Fitting a nanobody to a DUF1934 protein from Cetobacterium

The site on this DUF1934 domain-containing protein from Cetobacterium posed a problem of mixed chemistry. Its strands and loops set aromatic and aliphatic side chains among charged, mostly acidic ones, so a binder had to cover oily surface without stranding a charge. All structures and outcomes here were computed, with no affinity measurement behind them.

Target sequence: MIKLKIDSIDKFGERTIEEVEAIKIEEHNSIIYRYSNEYGKTMMRISEKLIEIIRTGEIESSQIIIEGETTDFIYKTPYIHATFQLYTKKVEYKEKELTIYYSIYDNNVEINKLKIRVRELSNEIIN

Starting nanobody: EVQLVESGGGVVQPGGSLRLSCVASRITVSISFMAWYRQTPGNQRDWLATITTGGTLEYADSVKGRFTVSRDNAKNTVYLQMNSLRPEDTALYYCRDKFIGYWGQGTLVTVSS

Co-folded model of the target and the binder:
Amino acid sequence: MIKLKIDSIDKFGERTIEEVEAIKIEEHNSIIYRYSNEYGKTMMRISEKLIEIIRTGEIESSQIIIEGETTDFIYKTPYIHATFQLYTKKVEYKEKELTIYYSIYDNNVEINKLKIRVRELSNEIIN
Amino acid sequence: EVQLVESGGGVVQPGGSLRLSCVASRITVSISFMAWYRQTPGNQRDWLATITTGGTLEYADSVKGRFTVSRDNAKNTVYLQMNSLRPEDTALYYCRDKFIGYWGQGTLVTVSS
């Protein structure tokens, strides 16, 4: 178990910080984090050119993140099935921090824009 | 076209009350964190209140005791009951879902004599 910090800010300046305990699985060309929060269980797979975020629980959702591309963001509940679109402007992995810049669209209208940073808190050298 | 629609704003005298509504169409209110914010010109949006998936209510100190959040899951709607309104409560009021990150367009509340 490791601790992840997930820090996002939207185009209106609203900042959300989430710290979760995650199981980290290292594969040849990808990293997988598995964690839970109030929305359910999350799997985040980070590959060289692809990030997948899948959530299960009362909300079932799927995000595919590919730099420079528009992809689907699927949102399902017992009452509603919606598909939004993501345009990912940039993905950076620097100094053990993943940063994602994407816009969220519904019916070709941008509804928000986010900068998301993901960092392991136990990676820092003490002293 | 719009997934969160606020309504119920208007002009009210100091000491008055208003009830704001936020109707969701493409997200499920009962299983999301829903929050109310307000904004005055030239300032950031200020958080006012949150209702969690479990129904826990949290309030900013500035509105605690005067504002109440509630929801109606059958109508997919969140409410903000505002009592004992003051001139400094004049603002554009927004609801927000924290899962998708969508914001409504806002409803204007003006408290003036």
């Amino acid at each position: 178990m490791i601790k992840l910090k997930i820090d996002s800010i939207d185009k209106f300046g609203e900042r959300t910080i989430e710290e979760v305990e995650a199981i980290k699985i290292e594969e040849h060309n990808s990293i997988i984090y598995r964690y839970s929060n109030e929305y359910g269980k999350t799997m985040m797979r980070i590959s060289e050119k692809l990030i997948e975020i899948i959530r299960t629980g009362e909300i079932e959702s799927s995000q595919i993140i590919i730099e420079g591309e528009t992809t689907d963001f699927i949102y399902k509940t017992p009452y509603i099935h919606a598909t939004f679109q993501l345009y990912t402007k940039k993905v950076e992995y620097k100094e053990k921090e993943l940063t994602i810049y994407y816009s969220i669209y519904d019916n070709n209208v941008e509804i928000n824009k986010l900068k998301i940073r993901v960092r392991e808190l136990s990676n820092e050298i003490i002293n | 076209e719009v997934q969160l629609v606020e309504s119920g704003g208007g002009v009210v005298q100091p000491g008055g009350s208003l009830r704001l509504s936020c109707v969701a169409s493409r997200i499920t209110v009962s299983i999301s964190f829903m929050a109310w914010y307000r904004q005055t010109p030239g300032n950031q949006r200020d958080w006012l209140a949150t209702i969690t998936t479990g129904g826990t209510l949290e309030y900013a100190d500035s509105v605690k005791g005067r504002f109440t959040v509630s929801r109606d899951n059958a109508k997919n709607t969140v409410y903000l009951q505002m009592n004992s309104l003051r001139p400094e409560d004049t603002a554009l009021y927004y609801c927000r879902d924290k899962f998708i990150g969508y914001w409504g367009q806002g409803t204007l509340v003006t408290v003036s004599s």

Residues are numbered sequentially along each chain, not by an antibody scheme. Each variant was made from, and compared with, the best design so far, called the reference.

Variant 1. F99R came out far behind in the prediction. The binder's Phe99, in CDR3, had packed against the target's Tyr39, Arg55, Ile59, Ser61 and Tyr75, and with arginine no reliable pose emerged. A positive charge probably suited neither the hydrophobic walls nor the nearby Arg55.

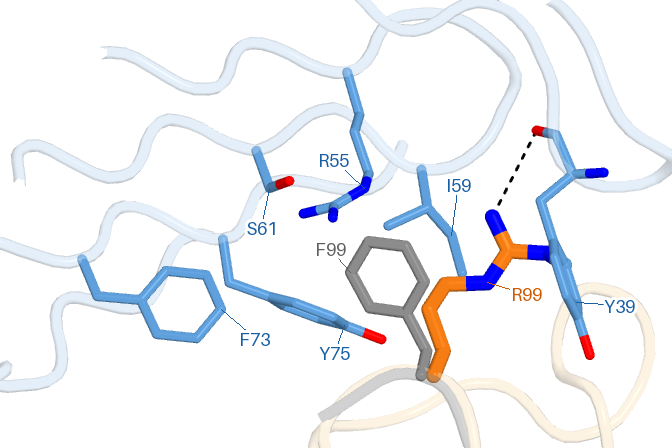
F99R beside target Tyr39, Arg55, Ile59 and Tyr75, with the old side chain gray, the new one orange and target residues blue. The close-ups each come from a single predicted structure, whose polar contacts are dashed; some don't hold up in repeat predictions, and the text doesn't count them.

Variant 2. Y102W ranked worse. Tyr102 of CDR3 had rested on the target's Ile111. The larger tryptophan may have been hard to accommodate, though the complex was too uncertain to show this.

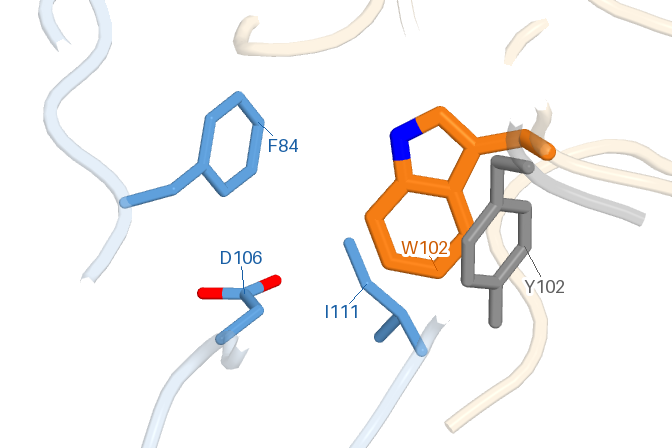
Y102W with target Phe84, Asp106 and Ile111.

Variant 3. R26K with F99R was far inferior by the score and gave no dependable pose. In CDR1, Arg26 had formed a salt bridge with target Asp106 and a hydrogen bond to the backbone of target Thr83. Lysine kept the charge, but its effect could not be read, since F99R alone had already caused a large drop.

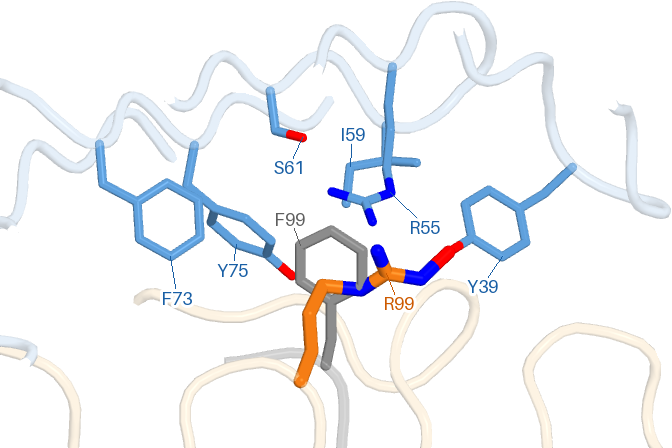
F99R among target Tyr39, Arg55, Ile59 and Tyr75.

Variant 4. For R26M with F99Q, the predicted effect was strongly negative. The pair removed both the charge facing target Asp106 and the ring beside target Tyr39 and Tyr75. The binder could not be placed with confidence, and neither replacement could be singled out.

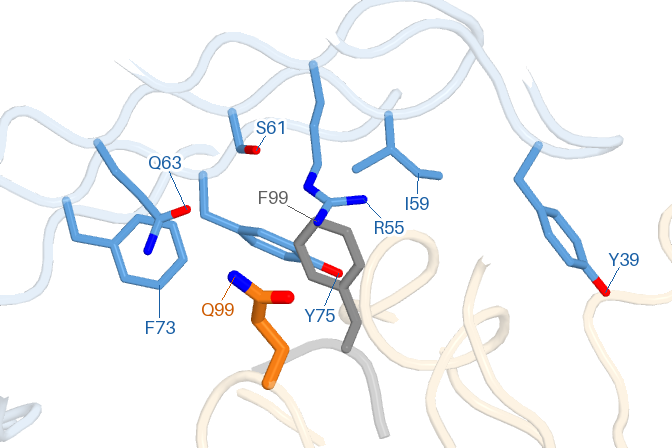
F99Q near target Tyr39, Arg55, Ser61 and Tyr75.

Variant 5. T53I came out behind. Thr53 in CDR2 had only grazed the target's Tyr39, so that contact hardly explained the loss, and the new pose was unresolved. Perhaps a hydroxyl suited this edge of the site better than a hydrocarbon.

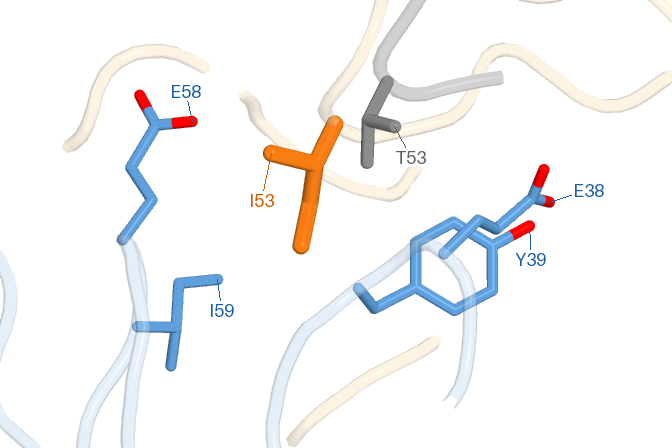
T53I with target Glu38 and Tyr39.

Variant 6. T52Y with F99V ranked far worse, leaving the docking uncertain. Thr52 of CDR2 had made no lasting contact with the target. Valine plausibly filled too little of the space left by Phe99, although the added tyrosine might also have interfered.

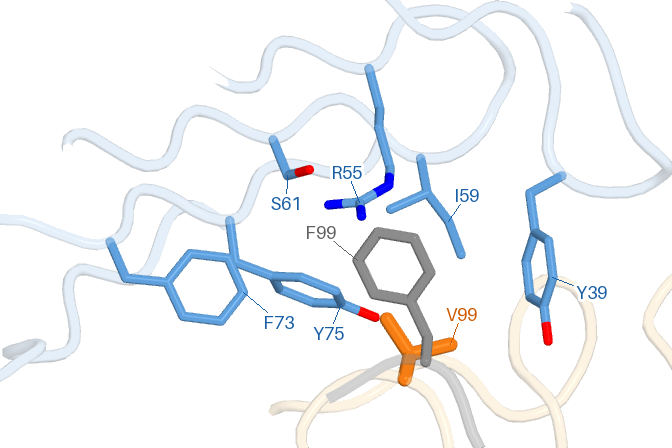
F99V facing target Tyr39, Ile59 and Tyr75.

Variant 7. The predicted effect of I27M was strongly negative. Ile27 in CDR1 had leaned on the target's Tyr75, and methionine yielded no trustworthy pose. Both are hydrophobic, so the stiffer, branched shape of isoleucine may have mattered to the loop.

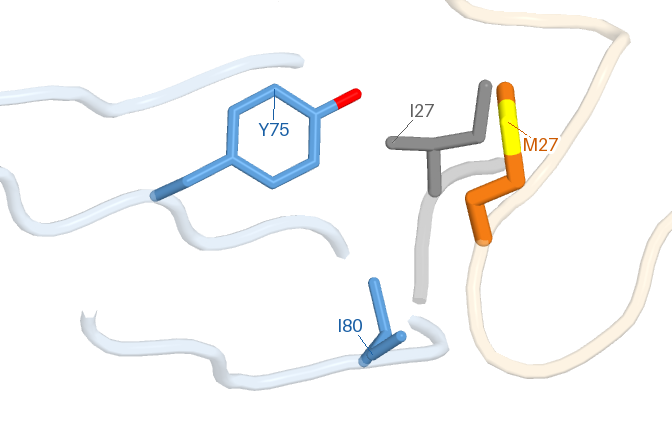
I27M next to target Tyr75 and Ile80.

Variant 8. F33K came out far ahead in the prediction and became the reference. Phe33 in CDR1 had packed on the target's Glu38 and Tyr39. Lysine kept the backbone hydrogen bond to Tyr39 and formed a salt bridge with Glu38. The gain probably came from giving that acid a complementary charge in place of a ring.

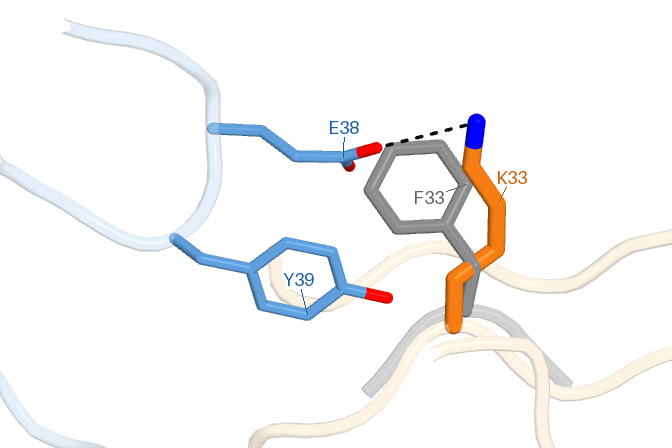
F33K with target Glu38 and Tyr39.

Variant 9. F99Y ranked about level, so Phe99 stayed. Tyrosine preserved the ring's packing and added a hydrogen bond to target Ser61. The new bond may only have repaid the cost of taking a hydroxyl out of water.

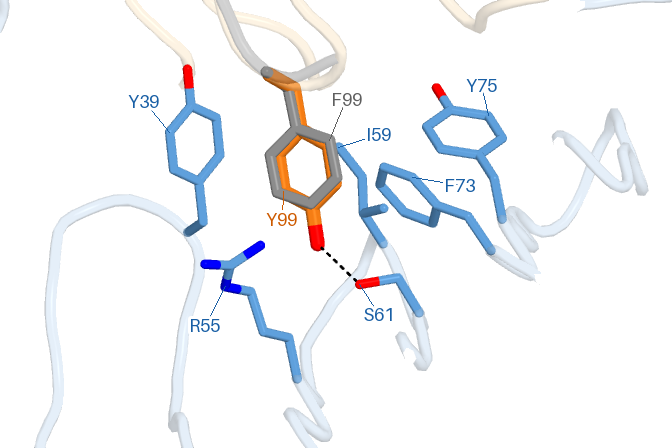
F99Y among target Tyr39, Ile59, Ser61 and Tyr75.

Variant 10. S32D was far inferior by the score. The small Ser32 of CDR1 had brushed the target's Tyr39, Ile59 and Tyr75. Aspartate left no credible pose, plausibly because it brought extra bulk and a charge into largely nonpolar surroundings.

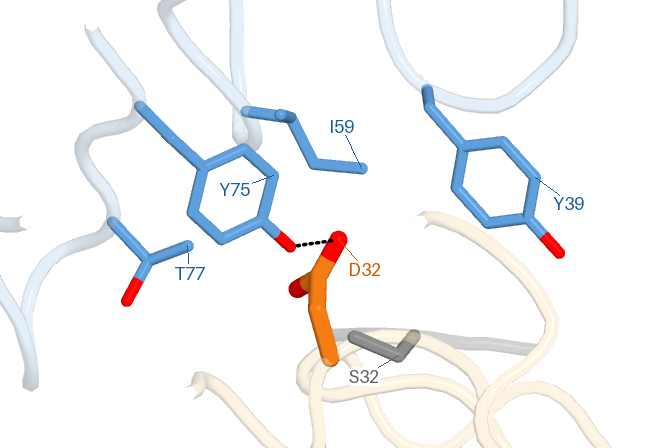
S32D near target Tyr39, Ile59 and Tyr75.

Variant 11. S32I ranked worse. Isoleucine packed on target Tyr39, and the binder's Val2 reached target Phe84. However, Arg26 lost its salt bridge to target Asp106, while the binder's Ile27 and Thr28 lost their packing and backbone hydrogen bond, respectively, with target Tyr75. A larger side chain here seemed to displace CDR1.

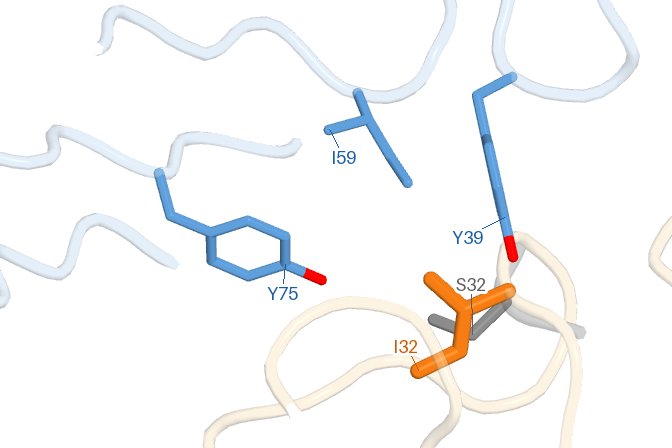
S32I with target Tyr39, Ile59 and Tyr75.

Variant 12. F99L came out behind. Leucine still touched target Tyr39 and Ile59 but no longer Arg55, Ser61 or Tyr75, and the binder's Tyr102 stopped packing on target Asp106. Together with the earlier variants, this suggested that the pocket needed the breadth of an aromatic ring.

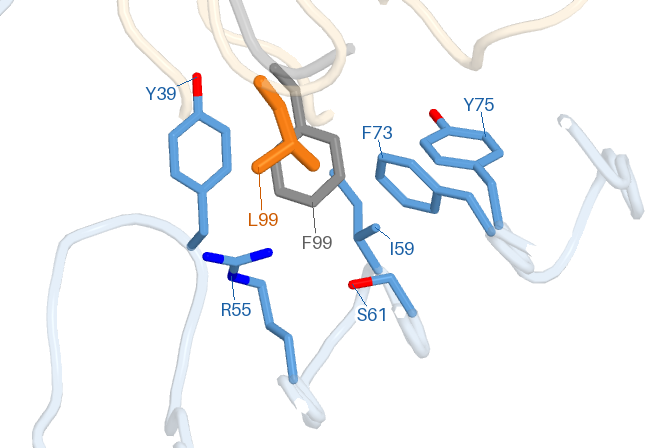
F99L facing target Tyr39, Arg55, Ile59 and Tyr75.

Variant 13. I100V had a negative predicted effect. Both side chains at this CDR3 position met the target's Phe73, Tyr75 and Phe84, so no lost partner explained it. Valine, one carbon smaller, may have filled this aromatic cluster less snugly.

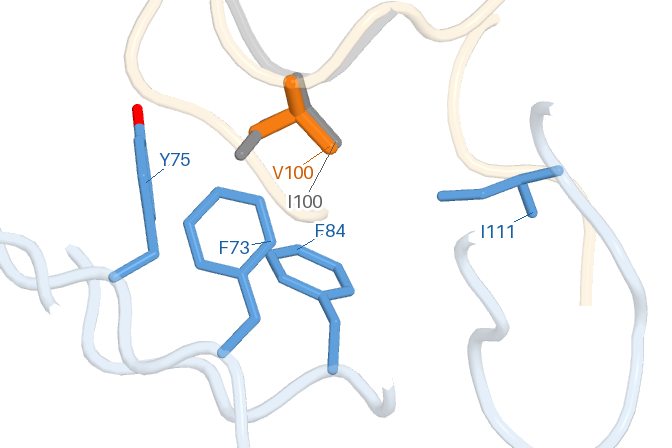
I100V against target Phe73, Tyr75 and Phe84.

Variant 14. G101L was inferior by the score. Leucine retained the backbone hydrogen bond that Gly101 of CDR3 had made to target Asn112, and it added packing on target Leu114. The contacts therefore did not account for the decline.

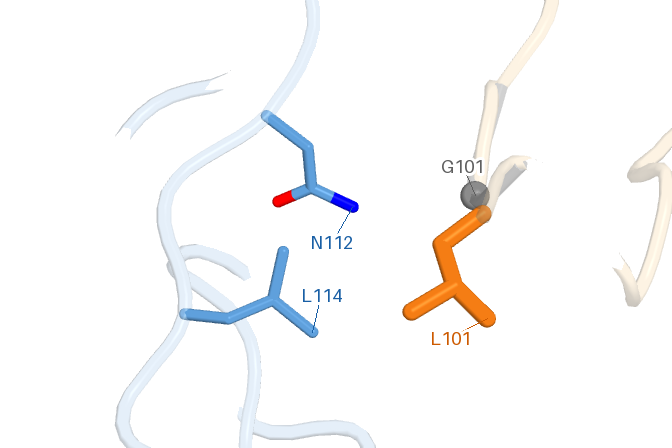
G101L with target Asn112 and Leu114.

Variant 15. R26I with Y102L ranked better, and both were carried forward. Ile26 exchanged the salt bridge to target Asp106 for packing on target Tyr75 and Ile80. Tyr102 had by then touched target Phe84, Asp106 and Ile111, with a hydrogen bond to Asp106, whereas leucine kept only Ile111. The binder's framework Val2 took up contacts with Phe84 and Asp106, including a backbone hydrogen bond to the latter. Meanwhile, binder Ile27 left target Tyr75, and Gly101 lost its bond to target Asn112. The repacking as a whole appeared favorable, but neither replacement could be credited alone.

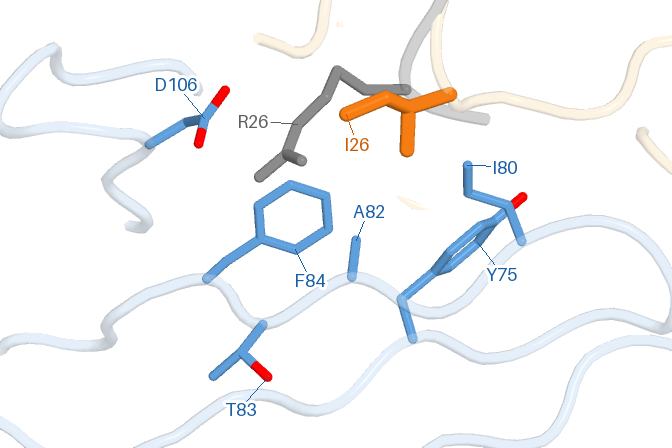
R26I near target Tyr75, Ile80 and Asp106.

Variant 16. I26R with T28A came out behind. Arginine recovered the salt bridge to target Asp106 at the expense of packing on target Tyr75 and Ile80. Alanine gave up the hydrogen bond to target Thr77 and the packing on target Tyr79, making a backbone bond to Tyr75 instead. Binder Ile27 returned to Tyr75, and the backbone bond to target Asn112 shifted from Ile100 to Gly101. The restored contacts apparently did not offset the losses, whichever replacement was responsible.

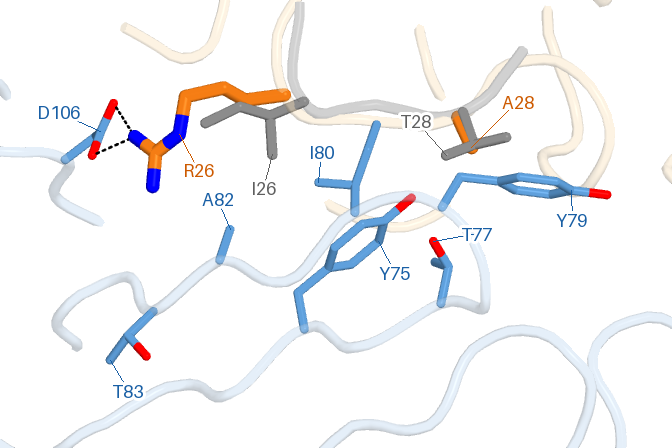
I26R and T28A with target Tyr75, Thr77, Tyr79, Ile80 and Asp106.

Variant 17. G101P was superior by the score and became the reference. Glycine had only skimmed target Ile111 and Asn112. Proline packed on target Leu114 and took over the backbone hydrogen bond to Asn112 from the binder's Ile100. Leucine had made the same contacts in an earlier background and ranked worse, so the benefit may have come from proline restraining the loop.

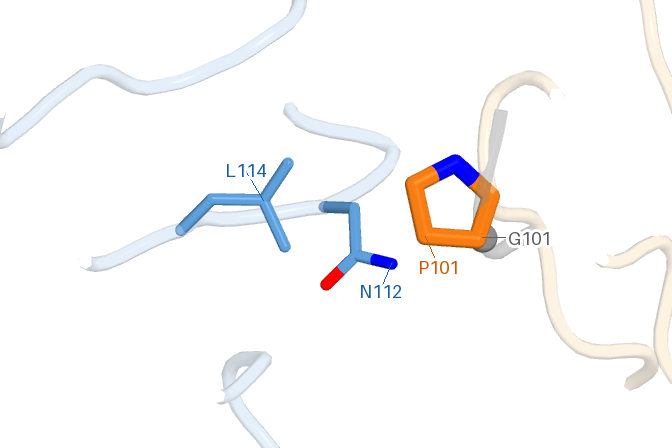
G101P with target Asn112 and Leu114.

Variant 18. S30R ranked far worse. Ser30 in CDR1 had scarcely met target Tyr79, and arginine formed a salt bridge with target Glu58. Yet the binder's Val2 lost its hold on target Phe84 and Asp106, which were now contacted by binder Ile26 and Gln3, respectively. The new charge pair may have cost a better arrangement of the N-terminus.

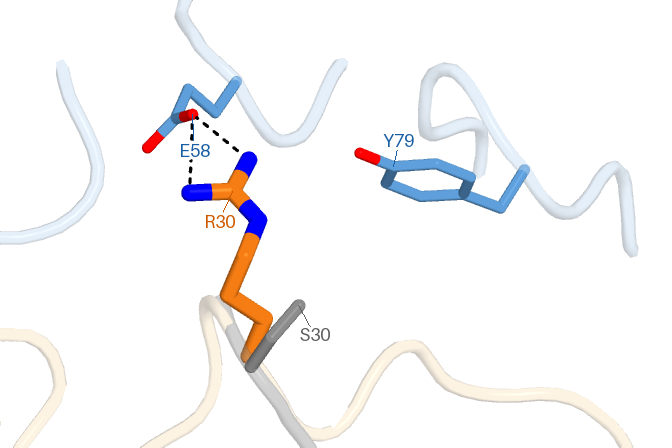
S30R near target Glu58 and Tyr79.

Variant 19. K33L came out far behind in the prediction. Leucine packed on target Tyr39 but lost both the backbone bond to it and the salt bridge with target Glu38. The binder's Thr53 also lost its hydrogen bonds to Glu38, and Ile26 left target Tyr75. Like phenylalanine, leucine offered the acid no charged partner, which probably explained its standing.

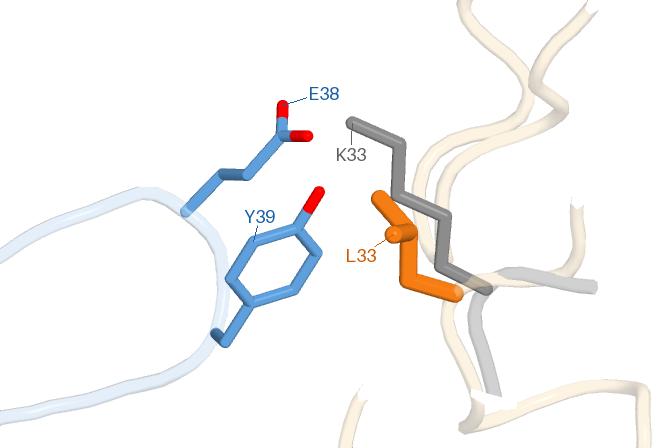
K33L with target Glu38 and Tyr39.

The best design overall was variant 17, carrying R26I, F33K, G101P and Y102L. It ranked far better than the start, and its interface was predicted with confidence.

Final sequence: EVQLVESGGGVVQPGGSLRLSCVASIITVSISKMAWYRQTPGNQRDWLATITTGGTLEYADSVKGRFTVSRDNAKNTVYLQMNSLRPEDTALYYCRDKFIPLWGQGTLVTVSS

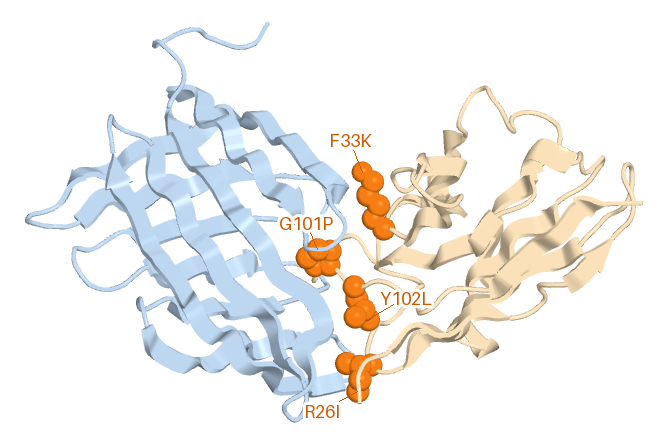
The final complex, with the target pale blue, the binder pale orange and side chains that differ from the start as orange spheres.

The predictions favored a hydrophobic center with selected polar contacts around it. In the binder's CDR3, position 99 needed an aromatic ring among target Tyr39, Ile59 and Tyr75, isoleucine was preferred to valine at 100, and proline suited 101. In CDR1, Lys33 supplied a positive charge for target Glu38, which binder Thr53 also hydrogen-bonded. Ile26 and Leu102 were favored as a pair, with Val2 covering target Phe84 and Asp106. Other binder contacts persisted but were never varied: Ile31 on target Glu58, Ile59 and Thr77, and Tyr37, Arg45, Arg96 and Trp103 around target Asp10, Phe12 and Glu14.

The predictions disfavored nonaromatic residues at binder position 99, hydrophobic ones at 33, and anything tried that was larger than serine at 30 or 32. They also went against Met27, Ile53, Leu101 and Trp102. An added contact, even a salt bridge, was no assurance of better predicted binding, particularly when neighboring contacts were lost.